Interviewer: The target is a TOBE domain-containing protein from Campylobacterales: MKTSARNELKGTISEIKTGQINSEVVLSIGSGIVIKSVITNESVDEMELSVGDTAYAIIKAPFVMVAKDKPTNISTRNIIETKVTEVKNGMVNSELKLAMGSQTLTAVITEDAVEDLHFNVGDTVYALIKANFIILAK

The starting design is a 93-residue minibinder: SNRELVLNMASMMANAPQNEPDETKAMMESLAEDFESLKKAAGPGSGMSVKFTKEPSSKGEKYTLELSYPNYSANVVLDGDELPVKVEKLKSQ

A model of the two together, with the target as the first chain:
């Protein structure tokens, strides 16, 4: 079982919203899609992040949640409309490929969950990614 | 729906990062908070429960997250900061 699969989404930092301890870094990944991450102010300084920088959002595939209905009672900062382009069923997990503009997002979800939720190629779904689960690399 | 979110949370628990205890701890904390919010929104009698505990162990600290939803439950354990976590998914039905 390959639970270490991860997404590396290339983009341009479009905004850094500085808070007291943490900053929200907004990454534009094309097609009008943004990815919001939350990292410490110390990390922003140490990495020398600035608006206009090229950066990568790194997201482990199991941390991508997938729902057919747009959720309303969750604090997830990234809720992105995508289309299922591939479903690879395994014994324990299934791997979903989700078209997100010109880039592809991979989600790894247990086979039991995929079976219960009935994900099919062609479905429009929402990818849910918590801002705290995104690693930024420059 | 709450059902969709709970199934995704259980899936994430089953696939917790094995060699990254800090990341697994953060995941467990975040899921506990989210599930508690869903439980509050659903109200009493929803059949939802969450238990997140931190306790000392011979390996340092042991974290346990247990989620229950009608006809489904999931559990993950992180024991020790430096070791791969033991991940157990429990399915009751």
């Amino acid at each position: 079982m390959k639970t270490s699969a991860r997404n590396e989404l290339k983009g341009t930092i479009s905004e850094i919203k500085t808070g007291q301890i943490n900053s929200e870094v907004v990454l534009s990944i094309g097609s009008g899609i943004v990815i919001k991450s939350v990292i410490t102010n110390e990390s922003v300084d140490e990495m020398e992040l600035s608006v206009g920088d090229t950066a990568y959002a790194i997201i482990k595939a199991p941390f991508v949640m997938v729902a057919k209905d747009k959720p309303t009672n969750i604090s997830t900062r990234n809720i992105i409309e995508t289309k299922v382009t591939e479903v690879k069923n395994g014994m324990v997990n299934s791997e979903l490929k989700l078209a997100m503009g010109s880039q592809t997002l991979t989600a790894v979800i247990t086979e039991d969950a995929v079976e219960d939720l009935h994900f099919n190629v062609g479905d429009t779904v929402y990818a849910l990614i918590k801002a705290n689960f995104i690693i930024l690399a420059k | 729906s709450n059902r969709e979110l709970v199934l995704n949370m259980a899936s994430m628990m089953a696939n917790a990062p094995q060699n990254e205890p800090d990341e697994t701890k953060a995941m467990m904390e975040s899921l506990a908070e989210d599930f508690e919010s869903l439980k509050k929104a659903a109200g009493p009698g929803s059949g939802m429960s969450v238990k997140f505990t931190k306790e000392p162990s011979s390996k340092g600290e042991k974290y346990t997250l247990e989620l229950s939803y009608p006809n489904y439950s999931a559990n993950v354990v992180l024991d020790g900061d430096e070791l791969p976590v033991k991940v157990e998914k429990l399915k009751s039905q």

How does it sit?

Designer: None of these binders has been made or tested; structures and outcomes alike are computed. Two helices form most of the interface. On the first, Leu5, Leu7 and Met12 meet hydrophobic target side chains, while Glu4, Asn8 and Ser11 hydrogen-bond to the target's backbone. On the second, Glu23 and Asp34 form salt bridges with target Lys60 and Lys130. Each candidate changes the parent, meaning the best binder so far.

Interviewer: How would N8M change engagement with the target?

Designer: Predicted engagement is about the same, so the parent stays. Binder Asn8 rests on target Met65 and hydrogen-bonds to the Val66 backbone. Methionine gives up that bond but adds packing against target Val66 and Ile109, which may compensate. Elsewhere, binder Glu20 loses its salt bridge to target Lys60.

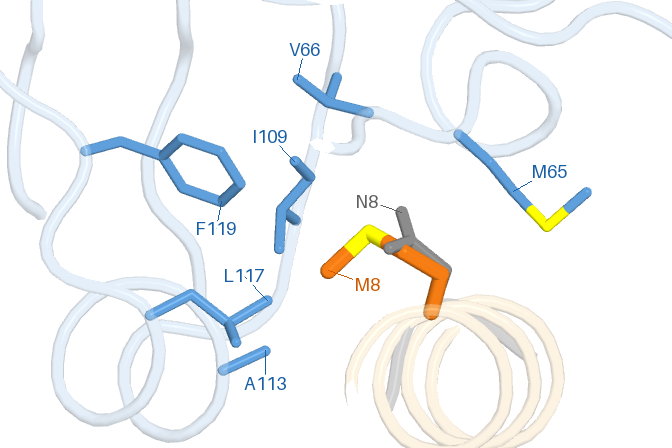
N8M beside target Met65, Val66 and Ile109, with the old side chain gray, the new one orange and target residues blue. Each close-up shows one of several predicted models, with close polar atoms joined by dashes; the text goes by what most predictions agree on, which may be fewer bonds.

Interviewer: What is the impact of N8W+E23I+A41S on binding strength?

Designer: Predicted strength drops sharply, and the candidate is set aside without a reliable pose. Tryptophan may be too bulky for Asn8's site, and isoleucine cannot keep Glu23's salt bridge to target Lys60, but no single change can be blamed.

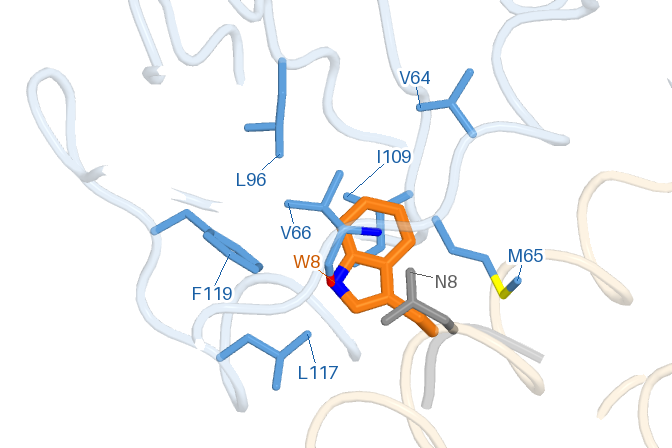
N8W among target Met65, Val66, Leu96 and Ile109.

Interviewer: Does binding rise after E20Y?

Designer: No, it is predicted to fall steeply, leaving the binder's placement uncertain. Tyrosine removes the loop's salt bridge to target Lys60, yet the N8M candidate loses that bridge at no overall cost, so this contact alone doesn't explain the fall. Glu20 stays.

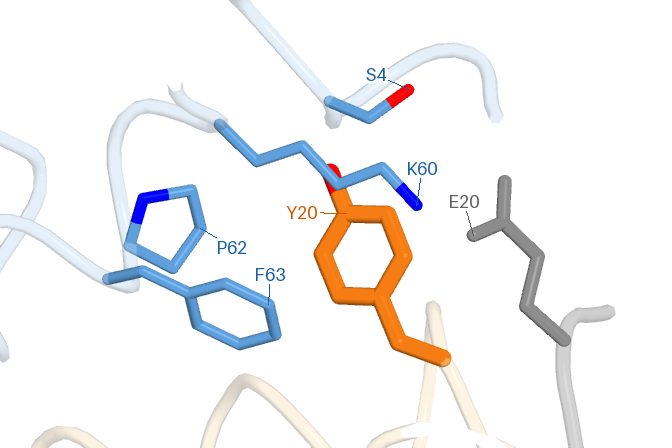
E20Y near target Lys60, Pro62 and Phe63.

Interviewer: How would L5Y+N19F+N75S affect engagement?

Designer: It strengthens modelled engagement and becomes the parent. Binder residue 5 keeps target Pro71 and trades Ile74 for Leu128. In the binder's loop, Asn19 has no steady partner, whereas Phe19 lies against target Pro62 and Phe63, rings that suit an aromatic neighbor. Binder Pro17 and Glu23 lose touch with that phenylalanine, and Glu20 loses its bridge. Binder residue 75 makes no lasting contact either way, so the aromatics are the likelier contributors, though neither is isolated here.

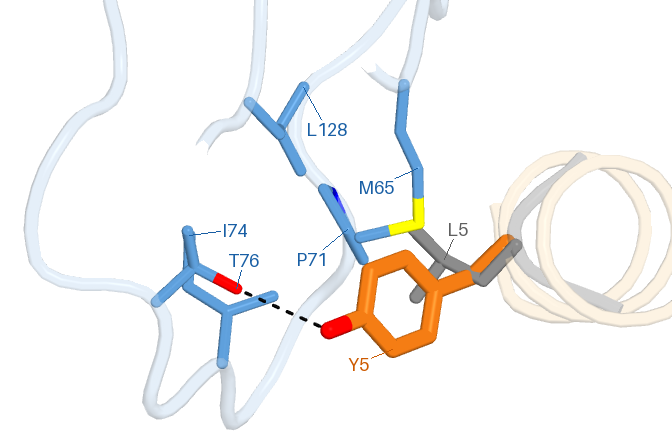
L5Y beside target Pro71, Ile74 and Leu128.

Interviewer: What does S1N+N8R+Q18A do to binding strength?

Designer: Computed strength decreases greatly, with no dependable pose, so the parent stands. Binder Ser1 and Gln18 only graze the target. I suspect Arg8, which would bring a long, charged side chain to the hydrophobic surface around target Met65, but the effects can't be separated.

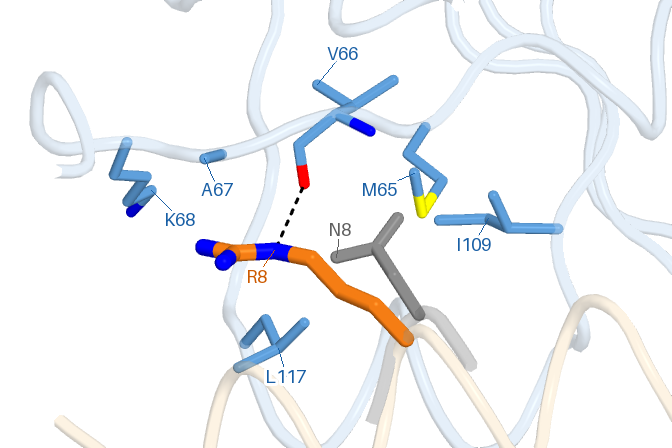
N8R near target Met65, Val66 and Ile109.

Interviewer: Does binding go up with L7F?

Designer: No, it is expected to fall, and Leu7 is kept. Leucine touches target Leu117; phenylalanine does too and also reaches Asp116. A nonpolar ring may be a poor neighbor for that carboxylate, so extra contact need not help.

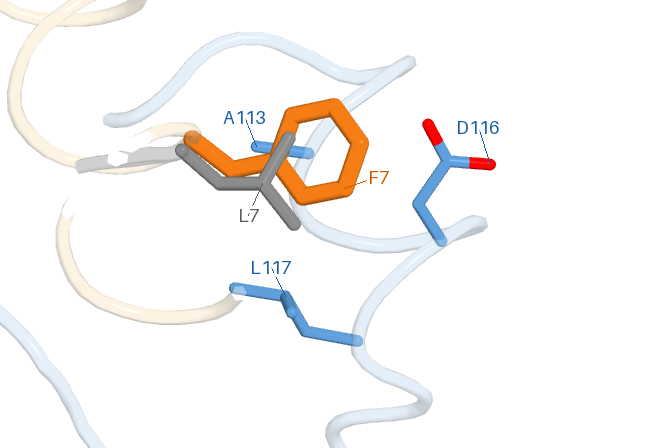
L7F beside target Ala113, Asp116 and Leu117.

Interviewer: How would N2H alter engagement?

Designer: It leaves predicted engagement essentially unchanged and isn't adopted. Neither side chain, at the start of the binder's first helix, holds a steady contact with the target.

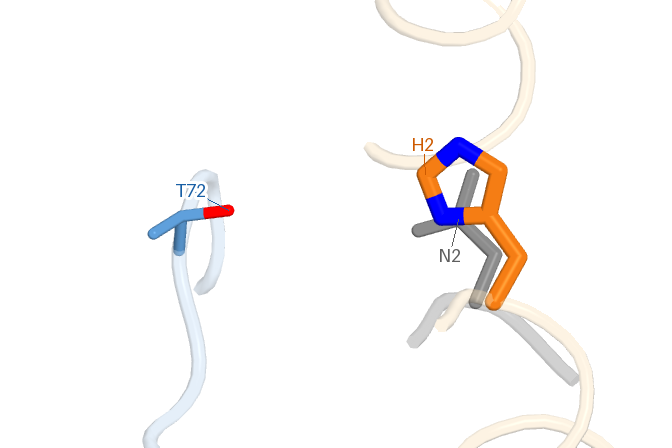
N2H near target Thr72.

Interviewer: What impact does Q18S have on binding strength?

Designer: Modelled strength is about the same, so Gln18 remains. Glutamine only brushes the target around Lys60 and Pro62, and the shorter serine does likewise, so there seems little to lose or gain.

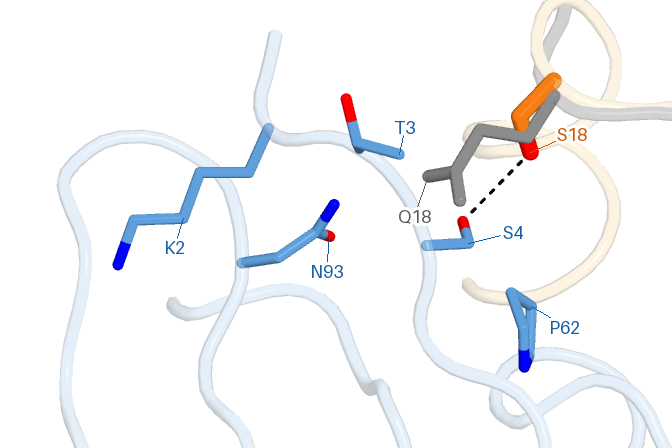
Q18S near target Thr3, Ser4, Pro62 and Asn93.

Interviewer: Does binding rise after Y5F+S11R+F19V?

Designer: No, predicted binding falls a long way, no clear pose emerges, and none of the changes is kept. The binder loses Tyr5's hydroxyl and Phe19's ring, while a bulky arginine replaces the Ser11 that bonds to target Thr110's backbone. Any of these could matter.

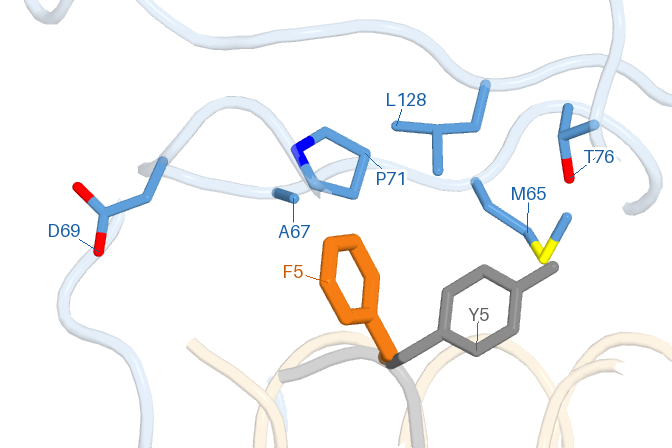
Y5F among target Met65, Pro71, Thr76 and Leu128.

Interviewer: How would E4S+Y5F+K91Y change engagement?

Designer: It greatly weakens computed engagement, so the parent holds. Binder Glu4 lies along target Ala67 and Leu117 and bonds to the backbone of Lys68 and Asp69; the short serine hardly reaches the surface. Binder Phe5 shifts from target Pro71 and Leu128 to Met65 and Ile74, while binder residue 91 has no steady contact. The lost backbone bonds are a plausible cause, though the shifted ring may share the blame.

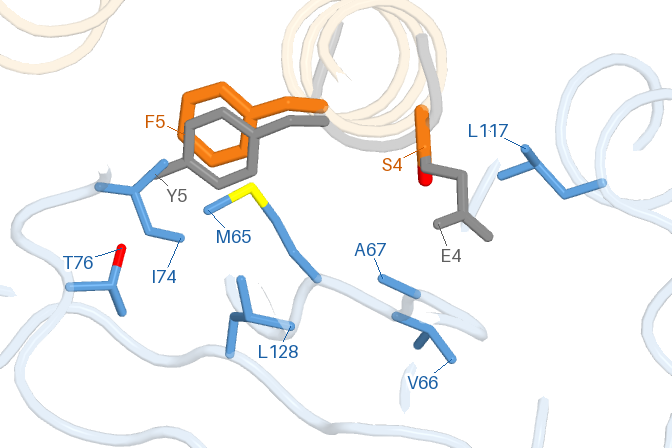
Y5F and E4S near target Met65, Ala67, Ile74 and Leu117.

Interviewer: What is the effect of F19Q on binding strength?

Designer: Predicted strength decreases, and Phe19 stays. Glutamine still meets target Phe63 but loses Pro62. Because this change comes alone, it suggests that a ring covering both residues is useful.

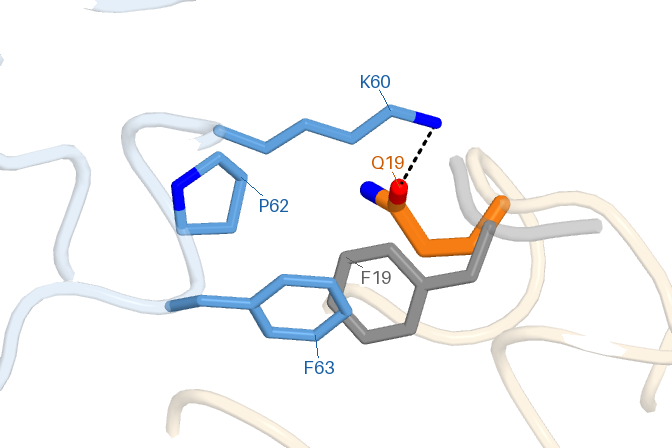
F19Q beside target Lys60, Pro62 and Phe63.

Interviewer: Does binding increase with A10F?

Designer: Yes, it is predicted to rise, and this becomes the parent. Neither alanine nor phenylalanine steadily touches the target, so direct contact doesn't explain it. Elsewhere, binder Ser1 and Asn2 gain bonds to the backbone of target Asp69 and Thr72, and binder Glu23 regains target Phe63, although binder Asn15 loses target Pro62. The ring may subtly alter how the first helix sits.

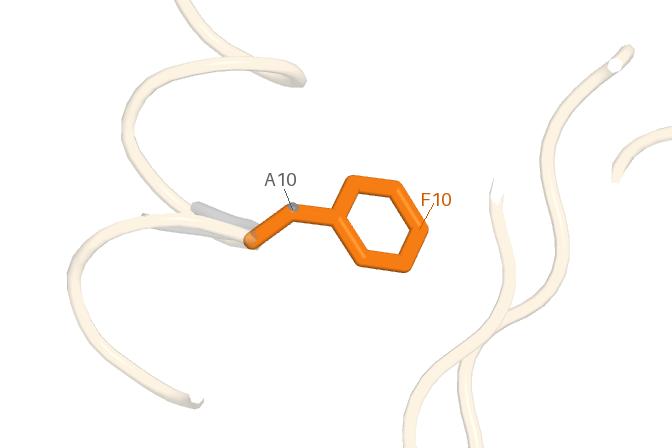
A10F, with no target residue close enough to be drawn.

Interviewer: How would F19Y affect engagement?

Designer: Expected engagement stays level, so the parent keeps Phe19. Tyrosine covers the same target residues, Pro62 and Phe63. The ring appears to be what counts, with the hydroxyl adding nothing evident.

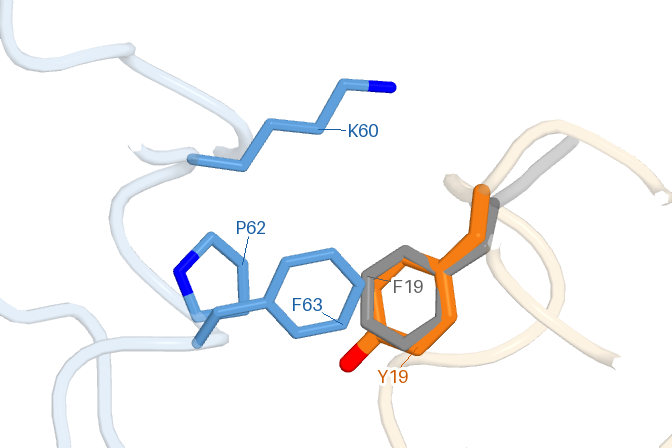
F19Y beside target Lys60, Pro62 and Phe63.

Interviewer: What does D34Q do to binding strength?

Designer: Predicted strength decreases drastically, and the binder can't be placed with confidence, so Asp34 is retained. It rests on target Ile74, bonds to both the backbone and side chain of target Ser75, and pairs with Lys130. Glutamine is neutral and longer, and probably matches neither the charge nor the spacing of that site.

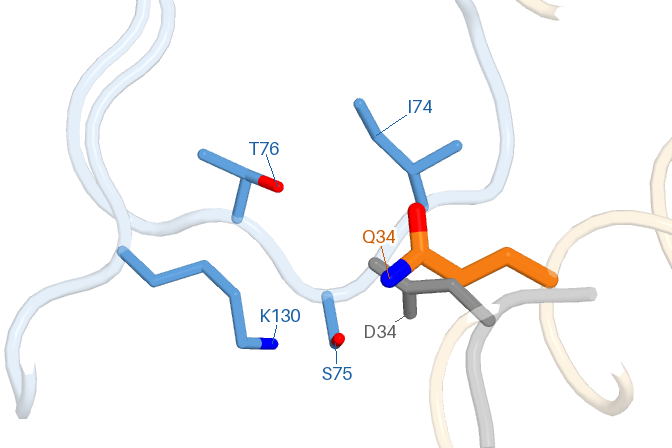
D34Q among target Ile74, Ser75, Thr76 and Lys130.

Interviewer: Does binding rise after S1F+S30Y+A41N?

Designer: No, computed binding falls heavily and the pose is uncertain, so the parent stays. Binder Ser30 fits against target Lys130 and Phe133, where tyrosine could crowd the interface. That is only a guess, since Ala41 and the backbone-bonded Ser1 also change in the binder.

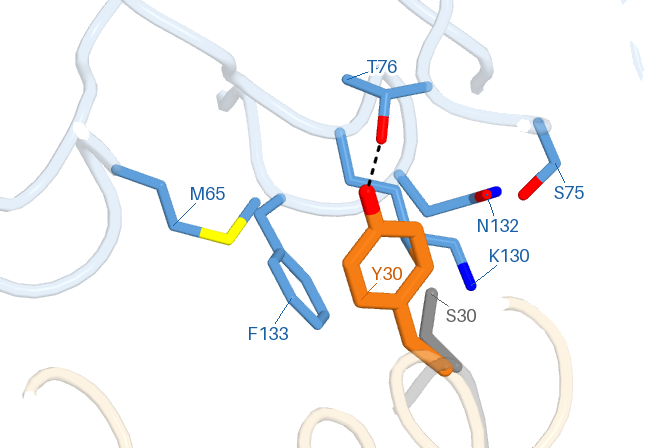
S30Y near target Lys130, Asn132 and Phe133.

Interviewer: How would L7D change engagement?

Designer: It severely weakens predicted engagement, leaving no trustworthy pose, and is dropped. Aspartate would put a charge against target Leu117 and near the negative Asp116. Together with L7F, this suggests the site prefers a medium-sized aliphatic side chain.

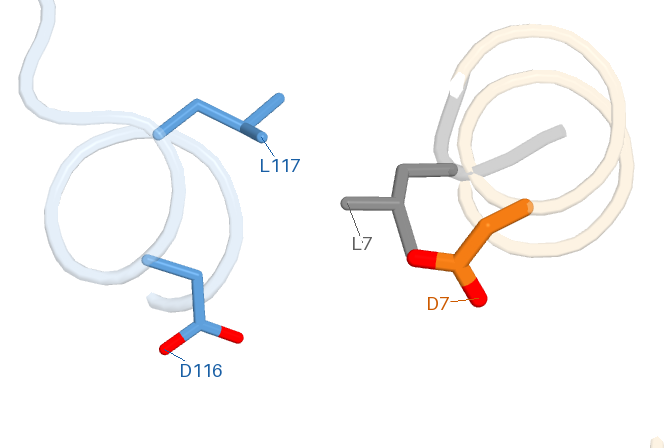
L7D beside target Asp116 and Leu117.

Interviewer: What is the impact of E23I alone on binding strength?

Designer: Modelled strength decreases, so Glu23 stays. Isoleucine preserves the packing against target Lys60 and Phe63 but cannot form the salt bridge. Farther away, binder Tyr5 loses target Pro71, and binder Asp34 loses target Ile74 and its bond to the target's Ser75 backbone. The charge pair may help hold the second helix in position.

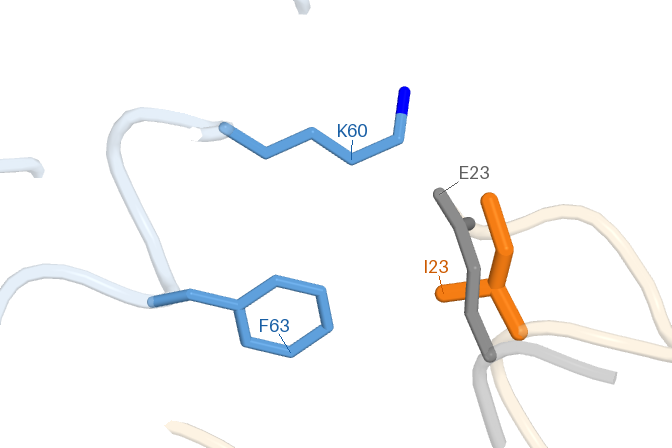
E23I beside target Lys60 and Phe63.

Interviewer: Does binding go up with S37T?

Designer: Yes, predicted binding rises, and the change is carried forward. Binder Ser37 bonds to the backbone of target Asn73, whereas threonine, with its extra methyl, packs against that residue. Binder Tyr5 gains a hydrogen bond to target Lys130 and binder Asn15 regains target Pro62, while binder Leu38 loses target Ile74. The benefit may come from how both helices settle.

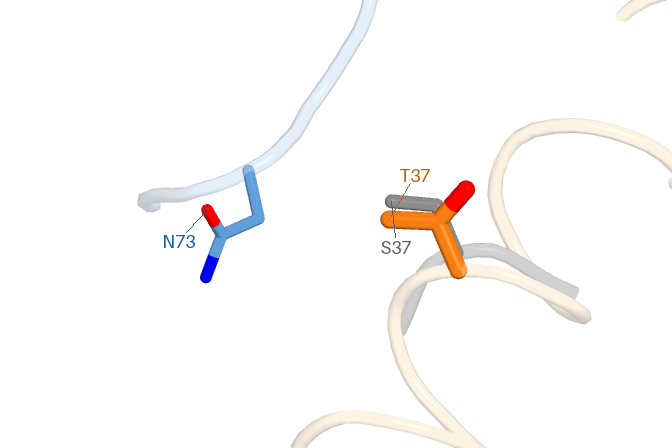
S37T beside target Asn73.

Interviewer: Which design comes out best overall?

Designer: The one carrying L5Y+A10F+N19F+S37T+N75S, which is predicted to bind far better than the start: SNREYVLNMFSMMANAPQFEPDETKAMMESLAEDFETLKKAAGPGSGMSVKFTKEPSSKGEKYTLELSYPNYSASVVLDGDELPVKVEKLKSQ

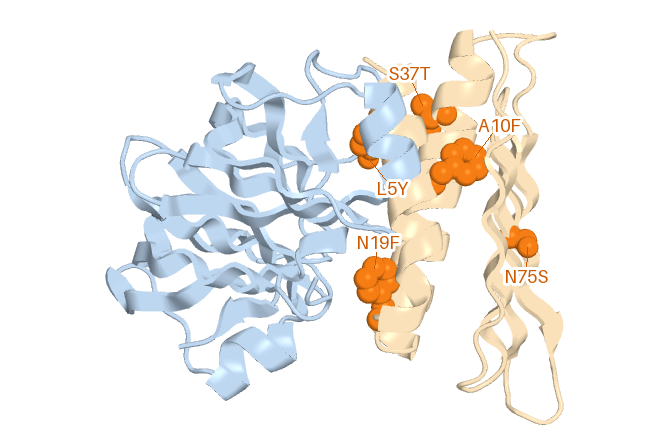
The final complex, with the target pale blue, the binder pale orange and side chains that differ from the start as orange spheres.

Interviewer: What does this target want from a binder?

Designer: The predictions favor hydrophobic packing framed by well-placed polar contacts. That means an aromatic ring at binder position 19, Phe or Tyr, over target Pro62 and Phe63, and leucine at 7 against target Leu117. In the final model, binder Tyr5 packs among target Met65, Pro71, Ile74 and Leu128 and bonds to Thr76 and Lys130, though it is never varied alone. Binder Met12 and Met27, never changed, cover target Phe133.

They also favor acidic side chains at binder positions 23 and 34, facing target Lys60 and Lys130, with Asp34 especially sensitive. Binder Glu4, Asn8 and Ser11 bond to the target's backbone, although methionine is tolerated at 8. Threonine at 37 helps, as does phenylalanine at 10, apparently indirectly.

They disfavor aspartate or phenylalanine at binder position 7, glutamine at 19 or 34, tyrosine at 20 and isoleucine at 23. Shortening Glu4 or placing very bulky residues at 8, 11 or 30 also looks risky, though that evidence comes only from combined changes.